Mutating a nanobody against an ArsR-type helix-turn-helix protein

The target is an HTH arsR-type domain-containing protein from Alkaliphilus metalliredigens, or possibly one domain of it. The site is mostly helical, with hydrophobic side chains lying among charged and polar ones.

Target sequence: MSLIVETGDFVNVEIYIEMPESYSNLTEQEKITILYMKDNDGKVTTKEVMKILDIKDRRGRKILKDMVDKRLINVRGQGRSTYYVLKH

Starting nanobody (VHH, 120 residues): QVQLQESGGGLVQPGGSLRLSCAASGSISYILRMGWYRQAPGKQREQVATINYDGNTDYADSVKGRFTISRDNAKNTVYLQMNSLKPEDTAVYYCNALVLAPGGRRVDSWGQGTQVTVSS

Modelled complex:
Amino acid sequence: MSLIVETGDFVNVEIYIEMPESYSNLTEQEKITILYMKDNDGKVTTKEVMKILDIKDRRGRKILKDMVDKRLINVRGQGRSTYYVLKH
Amino acid sequence: QVQLQESGGGLVQPGGSLRLSCAASGSISYILRMGWYRQAPGKQREQVATINYDGNTDYADSVKGRFTISRDNAKNTVYLQMNSLKPEDTAVYYCNALVLAPGGRRVDSWGQGTQVTVSS
């Protein structure tokens, strides 16, 4: 069920938000990563991706780089403090 | 909560075949891995076969070539086709699922087990 209701200052706007149909065009690894981020305050690290997807560091970095290139997520921090956030 | 419903166990003669099924239900955002483990009396539980979200499979050496794991993504169901069964395959077979639950937690769930008996 989906319905987006615009309201002024009330907090009811998000009550009936569904995932967009474009979600189905992502790779399985991208879907899993986004689902995790949505329930992790919009954030993810490379180590978390490695754990969730059961993959090595190089593969995790590649997935996240591709997601940044697709404008799905943004990079934050530097070096060991690097993490990724859902766009918007 | 995640629930696993197993079926397909039973009694079979050596050389026979059985097909186990396991359906996952409940609060699931995504299934990361499903599989089958078994435990014979007096023995430790051992992995039999697993299938990852990407379709990669892993088998115990003792069952390679005889057992095949497969998954129906639409039904959140995994199958274990067991051929050329031997008395040594007698055990309780447990379904296992590693899921991404709502709230972002990884949850490792187990079925109640189904008895497979290969009668000599």

Residues are numbered sequentially along each chain, not by an antibody scheme. All structures and effects on binding here are computed predictions, not laboratory measurements.

At the start, the binder's CDR1 loop places Tyr30 and Leu32 against target Ile32, while Tyr53 in CDR2 reaches target Gln29, Ile32 and Leu53. In CDR3, binder Leu100, Gly103 and Arg106 meet target Tyr36, Asp39 and Lys51, respectively. Each mutant is built on the running best and compared with it.

What does Y30V in CDR1 do?

Result: It is predicted to destabilize the complex, so the starting design stays. Binder Tyr30 hydrogen-bonds to target Glu28 and rests against target Ile32 and Leu35. With valine, the nanobody cannot be placed reliably. A short side chain without a hydroxyl probably cannot span these partners.

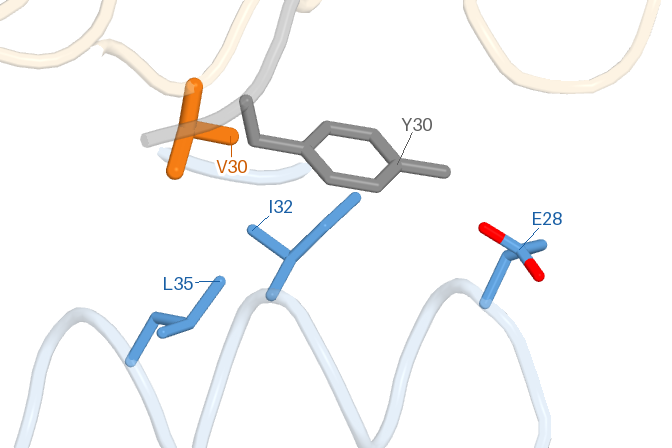
Y30V laid onto the earlier pose, with the old side chain gray, the new one orange and target Glu28, Ile32 and Leu35 blue. Throughout, dashed lines are the polar contacts of just the one model drawn; some don't hold up in repeat predictions, and the text doesn't count them.

What happens with G55D in CDR2 and G104A in CDR3 together?

Result: The pair brings a predicted gain and is carried forward. Binder position 55 has no lasting target contact before or after. Binder Gly104 only grazes target Tyr36 and Asp39, whereas alanine's methyl group settles against both. The pose shifts, binder Leu32 reaches target Ile52, and binder Arg106 loses its hydrogen bond to the target Lys51 backbone. The added packing is a plausible cause, but neither mutation is tested alone.

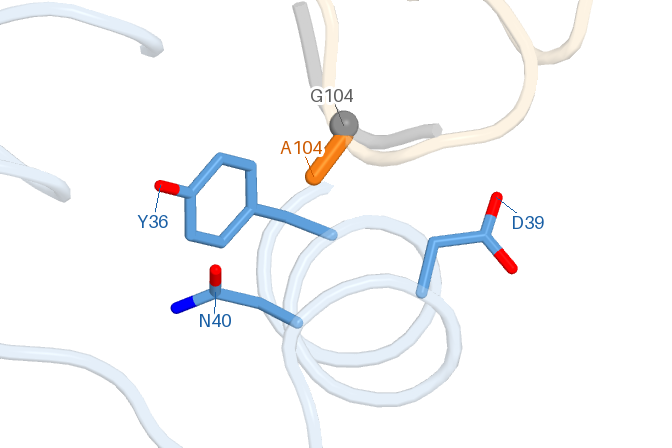
G104A beside target Tyr36, Asp39 and Asn40, with the old binder laid onto the new pose.

How does S29R in CDR1 fare?

Result: It is predicted to be beneficial and joins the running best. Binder Ser29 makes only glancing contact with target Leu35 and Asp39. Arginine, in a shifted pose, forms a salt bridge with that aspartate. Its length and positive charge likely suit an acidic group that serine can hardly reach.

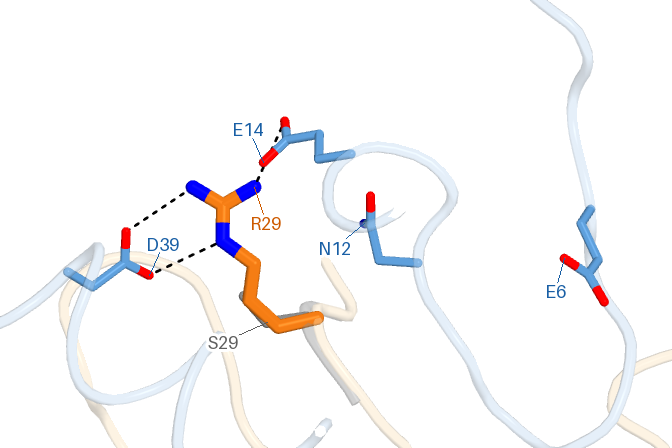
S29R with target Glu6, Asn12, Glu14 and Asp39.

What is the effect of Y53L in CDR2?

Result: A predicted loss, so tyrosine stays. Binder Tyr53 lies against target Gln29, Ile32 and Leu53, hydrogen-bonding to the glutamine and to the leucine's backbone. Its replacement keeps only the contact with target Ile32. The pose also moves, giving binder Asp54 a backbone hydrogen bond to target Glu28 but bringing their negative charges close. Lost tyrosine contacts and repulsion may both contribute.

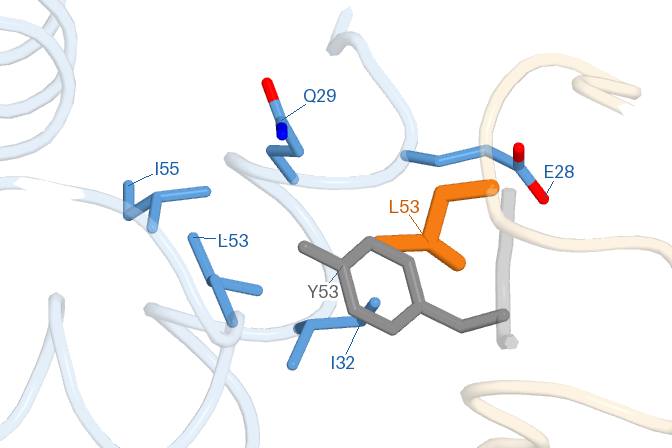
Y53L with target Glu28, Gln29, Ile32 and Leu53.

What about I28Q in CDR1?

Result: It is predicted to destabilize the complex strongly and is dropped. Neither side chain holds a steady target contact, so direct interactions do not explain this. As the nanobody shifts, its Leu100 trades target Leu35 for Ile52, and its Gly103 and Ala104 let go of target Asp39. A new salt bridge from binder Arg106 to target Asp54 apparently does not compensate.

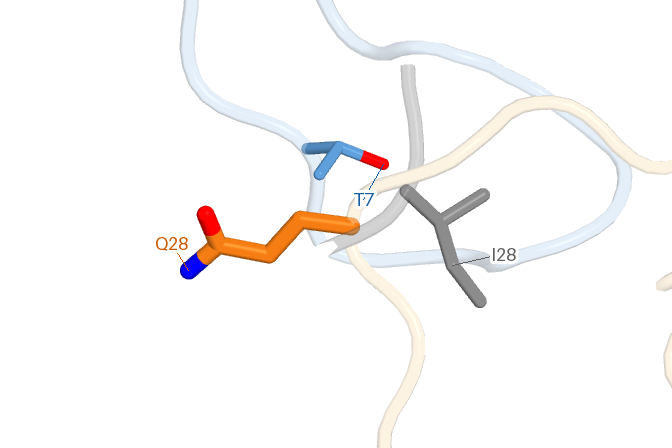
I28Q with target Thr7.

How does the complex respond to L100Y in CDR3?

Result: The predicted loss is large, and leucine is kept. Binder Leu100 sits against target Leu35 and Tyr36. Tyrosine retains both, reaches target Ile52 and hydrogen-bonds to target Asp39, while binder Arg33 gains a salt bridge to target Asp54. However, binder Gly103 and Ala104 lose their hold on target Asp39. The larger ring may displace interactions worth more than those it adds.

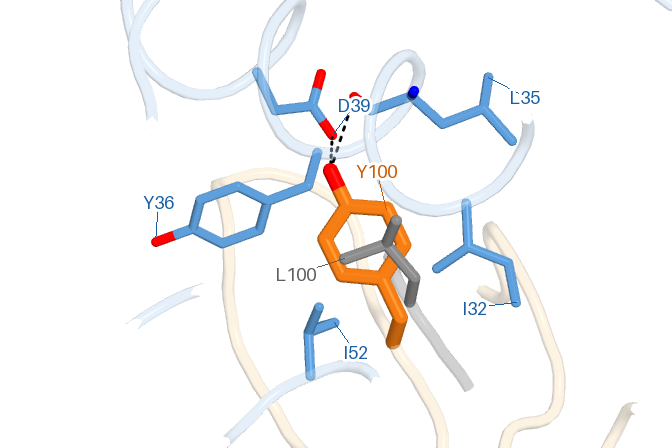
L100Y among target Leu35, Tyr36, Asp39 and Ile52.

What comes of A104V in CDR3?

Result: It is predicted to be strongly deleterious, so alanine remains. Valine keeps alanine's contacts with target Tyr36 and Asp39 and adds target Asn40, but binder Leu100 comes away from target Leu35. The branched side chain may be too bulky for the loop to sit as before.

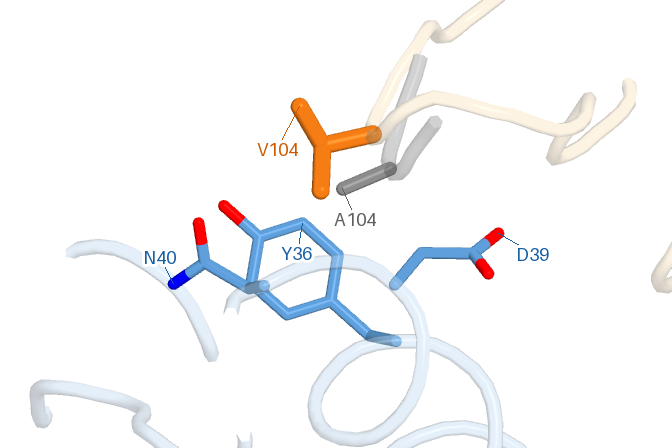
A104V with target Tyr36, Asp39 and Asn40.

What does I28E do in CDR1?

Result: A large predicted loss leaves the running best unchanged. Like isoleucine, glutamate has no steady partner on the target. The pose shifts, and CDR3 gives up contacts with target Leu35 and Asp39 while gaining others at target Lys51, Ile52 and Asp54. The effect seems indirect, perhaps through the shape of CDR1.

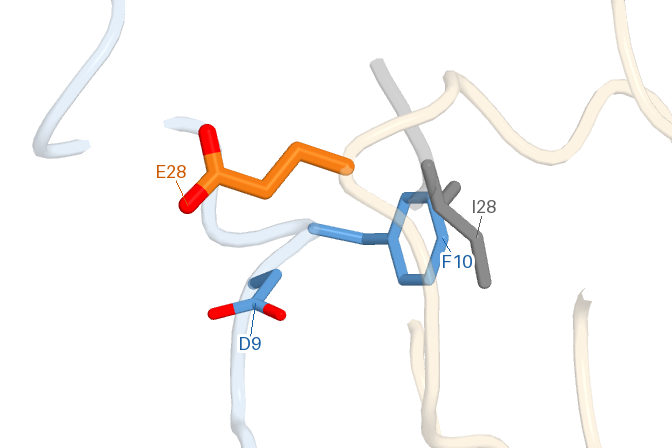
I28E with target Asp9 and Phe10.

How do L32I in CDR1 and Y53H in CDR2 fare as a pair?

Result: They are predicted to destabilize the complex greatly, and neither is kept. Binder Leu32 had touched target Ile32 and Ile52, and binder Tyr53 had supplied packing and hydrogen bonds. The mutant has no dependable pose. Altered branching, a smaller ring or both could be responsible.

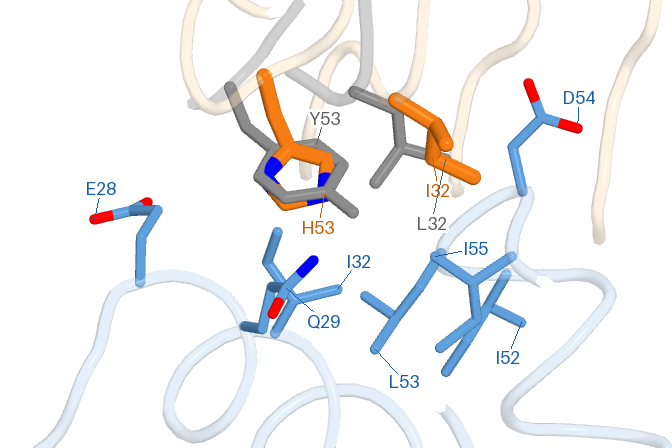
L32I and Y53H with target Gln29, Ile32, Ile52 and Leu53.

What follows from Y30L in CDR1?

Result: The mutant is set aside with a large predicted loss. In the running best, binder Tyr30 covers target Val11, Ile32 and Leu35 and hydrogen-bonds to target Glu28. Leucine yields no trustworthy placement, suggesting that hydrophobicity alone is not enough here.

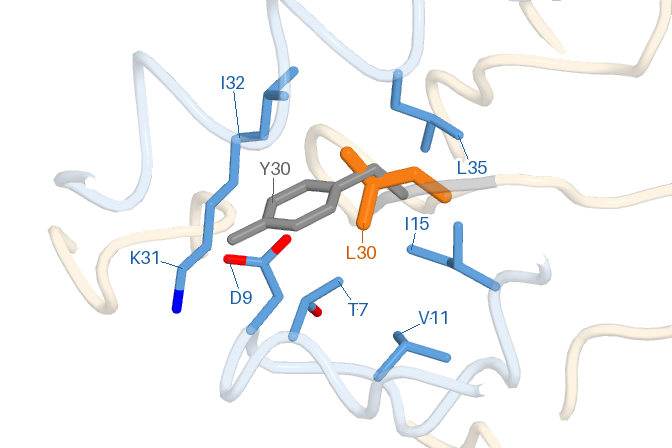
Y30L with target Val11, Lys31, Ile32 and Leu35.

What does G103W in CDR3 bring?

Result: It is predicted to be deleterious, and glycine stays. The hydrogen bond from this residue's backbone to target Asp39 survives, although the pose shifts. The contacts offer no clear explanation, but glycine's flexibility may suit the loop.

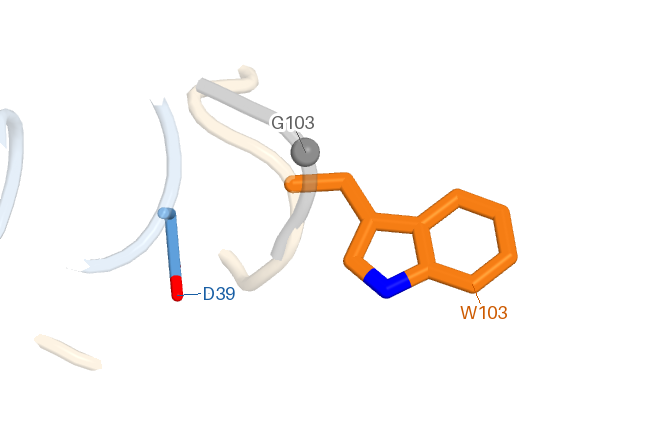
G103W with target Asp39.

How does L100I in CDR3 turn out?

Result: It is predicted to destabilize the complex severely and is discarded. Where leucine had fitted against target Leu35 and Tyr36, its isomer leaves the nanobody's position uncertain. Isoleucine branches closer to the backbone, so shape probably matters even at equal size.

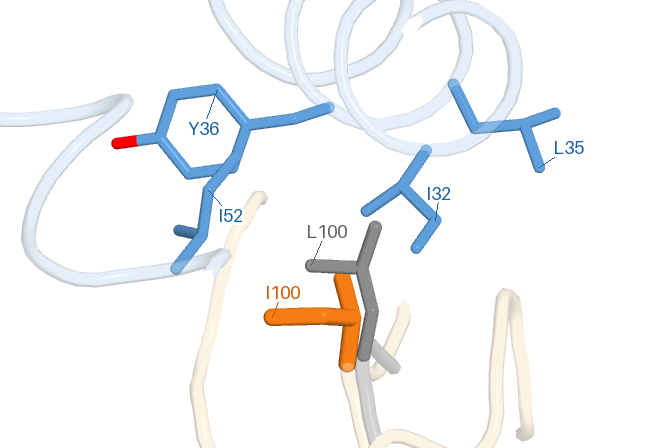
L100I with target Ile32, Leu35, Tyr36 and Ile52.

What is the effect of I28H in CDR1?

Result: The predicted loss is large, so isoleucine stays. The pose moves, but neither residue steadily touches the target, leaving the cause unclear. Glutamine, glutamate and histidine are all more polar than isoleucine, which may support the loop from within.

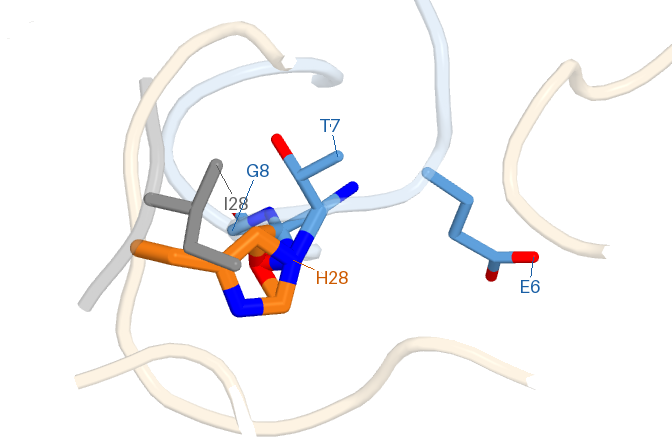
I28H with target Glu6, Thr7 and Gly8.

What happens with Y53N in CDR2?

Result: It is predicted to be highly deleterious and is not retained. No reliable pose emerges. Asparagine can form hydrogen bonds, but probably lacks the reach and surface that let tyrosine bridge target Gln29, Ile32 and Leu53.

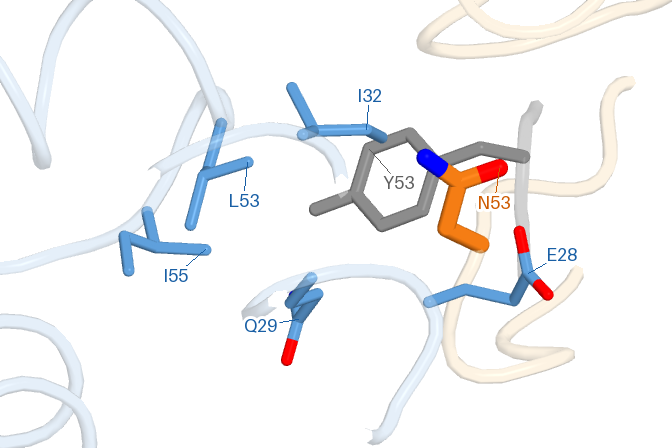
Y53N with target Gln29, Ile32 and Leu53.

What about R106W in CDR3?

Result: A large predicted loss keeps arginine in place. Binder Arg106 lies along target Lys51 and Ile52, close to the lysine's like charge. Tryptophan touches the same residues without that repulsion, so the contacts do not account for the outcome. A flexible, water-friendly side chain may simply fit better here.

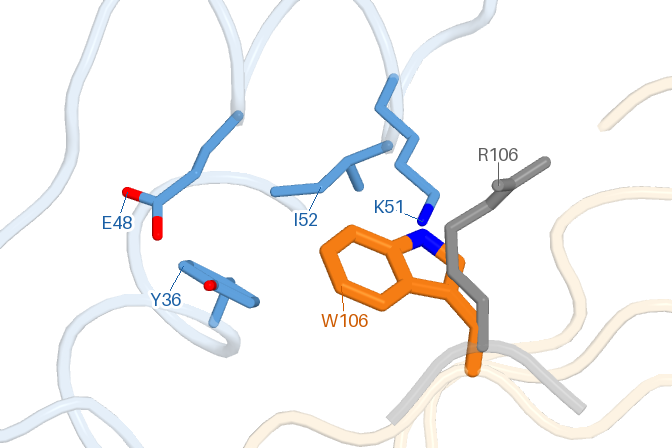
R106W with target Tyr36, Glu48, Lys51 and Ile52.

What do Y30F in CDR1 and A104G in CDR3 do together?

Result: They are predicted to destabilize the complex substantially, and both are dropped. Binder Phe30 still meets target Ile32 and Leu35, but loses target Val11 and, lacking a hydroxyl, the hydrogen bond to target Glu28. Binder Gly104 merely brushes target Tyr36 and Asp39, and binder Tyr53 loses its bond to the target Leu53 backbone. Either mutation could contribute.

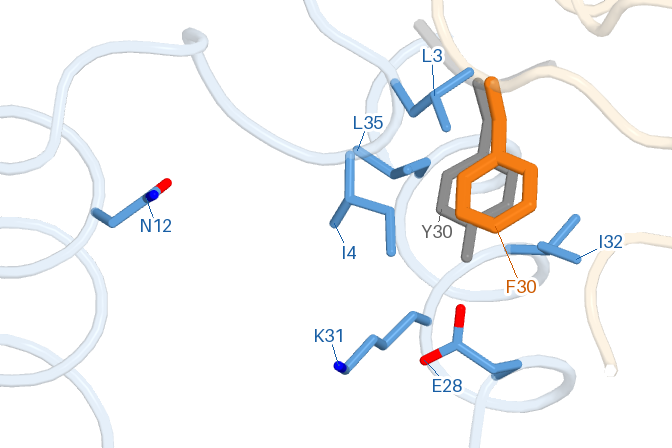
Y30F with target Glu28, Lys31, Ile32 and Leu35.

How does Y30I in CDR1 combine with L100R in CDR3?

Result: The pair gives a large predicted loss, and the running best stands. The mutant cannot be positioned with confidence. It removes the ring that covered target Ile32 and puts a charge where leucine met target Leu35 and Tyr36, but these effects cannot be separated.

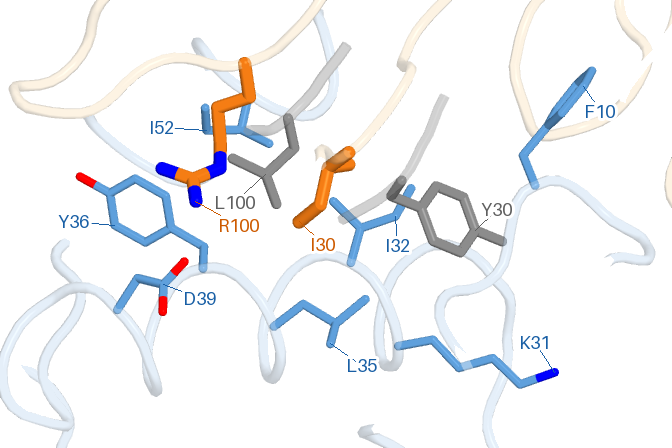
Y30I and L100R laid onto the earlier pose, with target Ile32, Leu35, Tyr36 and Asp39.

The overall best design carries S29R, G55D and G104A. It represents a large predicted gain over the start, with moderate confidence in its modelled interface.

Final sequence: QVQLQESGGGLVQPGGSLRLSCAASGSIRYILRMGWYRQAPGKQREQVATINYDDNTDYADSVKGRFTISRDNAKNTVYLQMNSLKPEDTAVYYCNALVLAPGARRVDSWGQGTQVTVSS

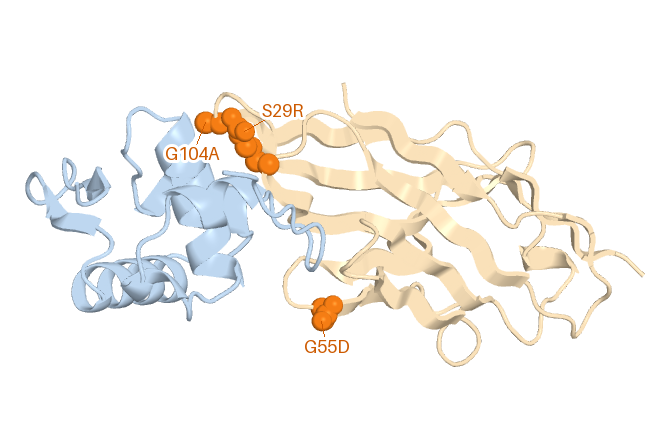
The whole final complex, with the target pale blue, the binder pale orange and the side chains changed by S29R, G55D and G104A as orange spheres.

The predictions favor a binder that covers target Ile32, Leu35, Tyr36 and Ile52 and satisfies the polar groups around them. Tyrosines at binder positions 30 and 53 provide both packing and hydrogen bonds, while leucines at 32 and 100 supply hydrophobic contact. Target Asp39 is best served by a salt bridge from binder Arg29, a backbone hydrogen bond from binder Gly103 and the small side chain of binder Ala104, whose benefit is not separated from that of binder Asp55.

The predictions also favor keeping binder Ile28 and Arg106, although their contacts would not suggest it. On the binder, they argue against smaller replacements for the tyrosines, polar residues at 28, a different shape at 100 and extra bulk at 103 or 104, even where that bulk adds contacts.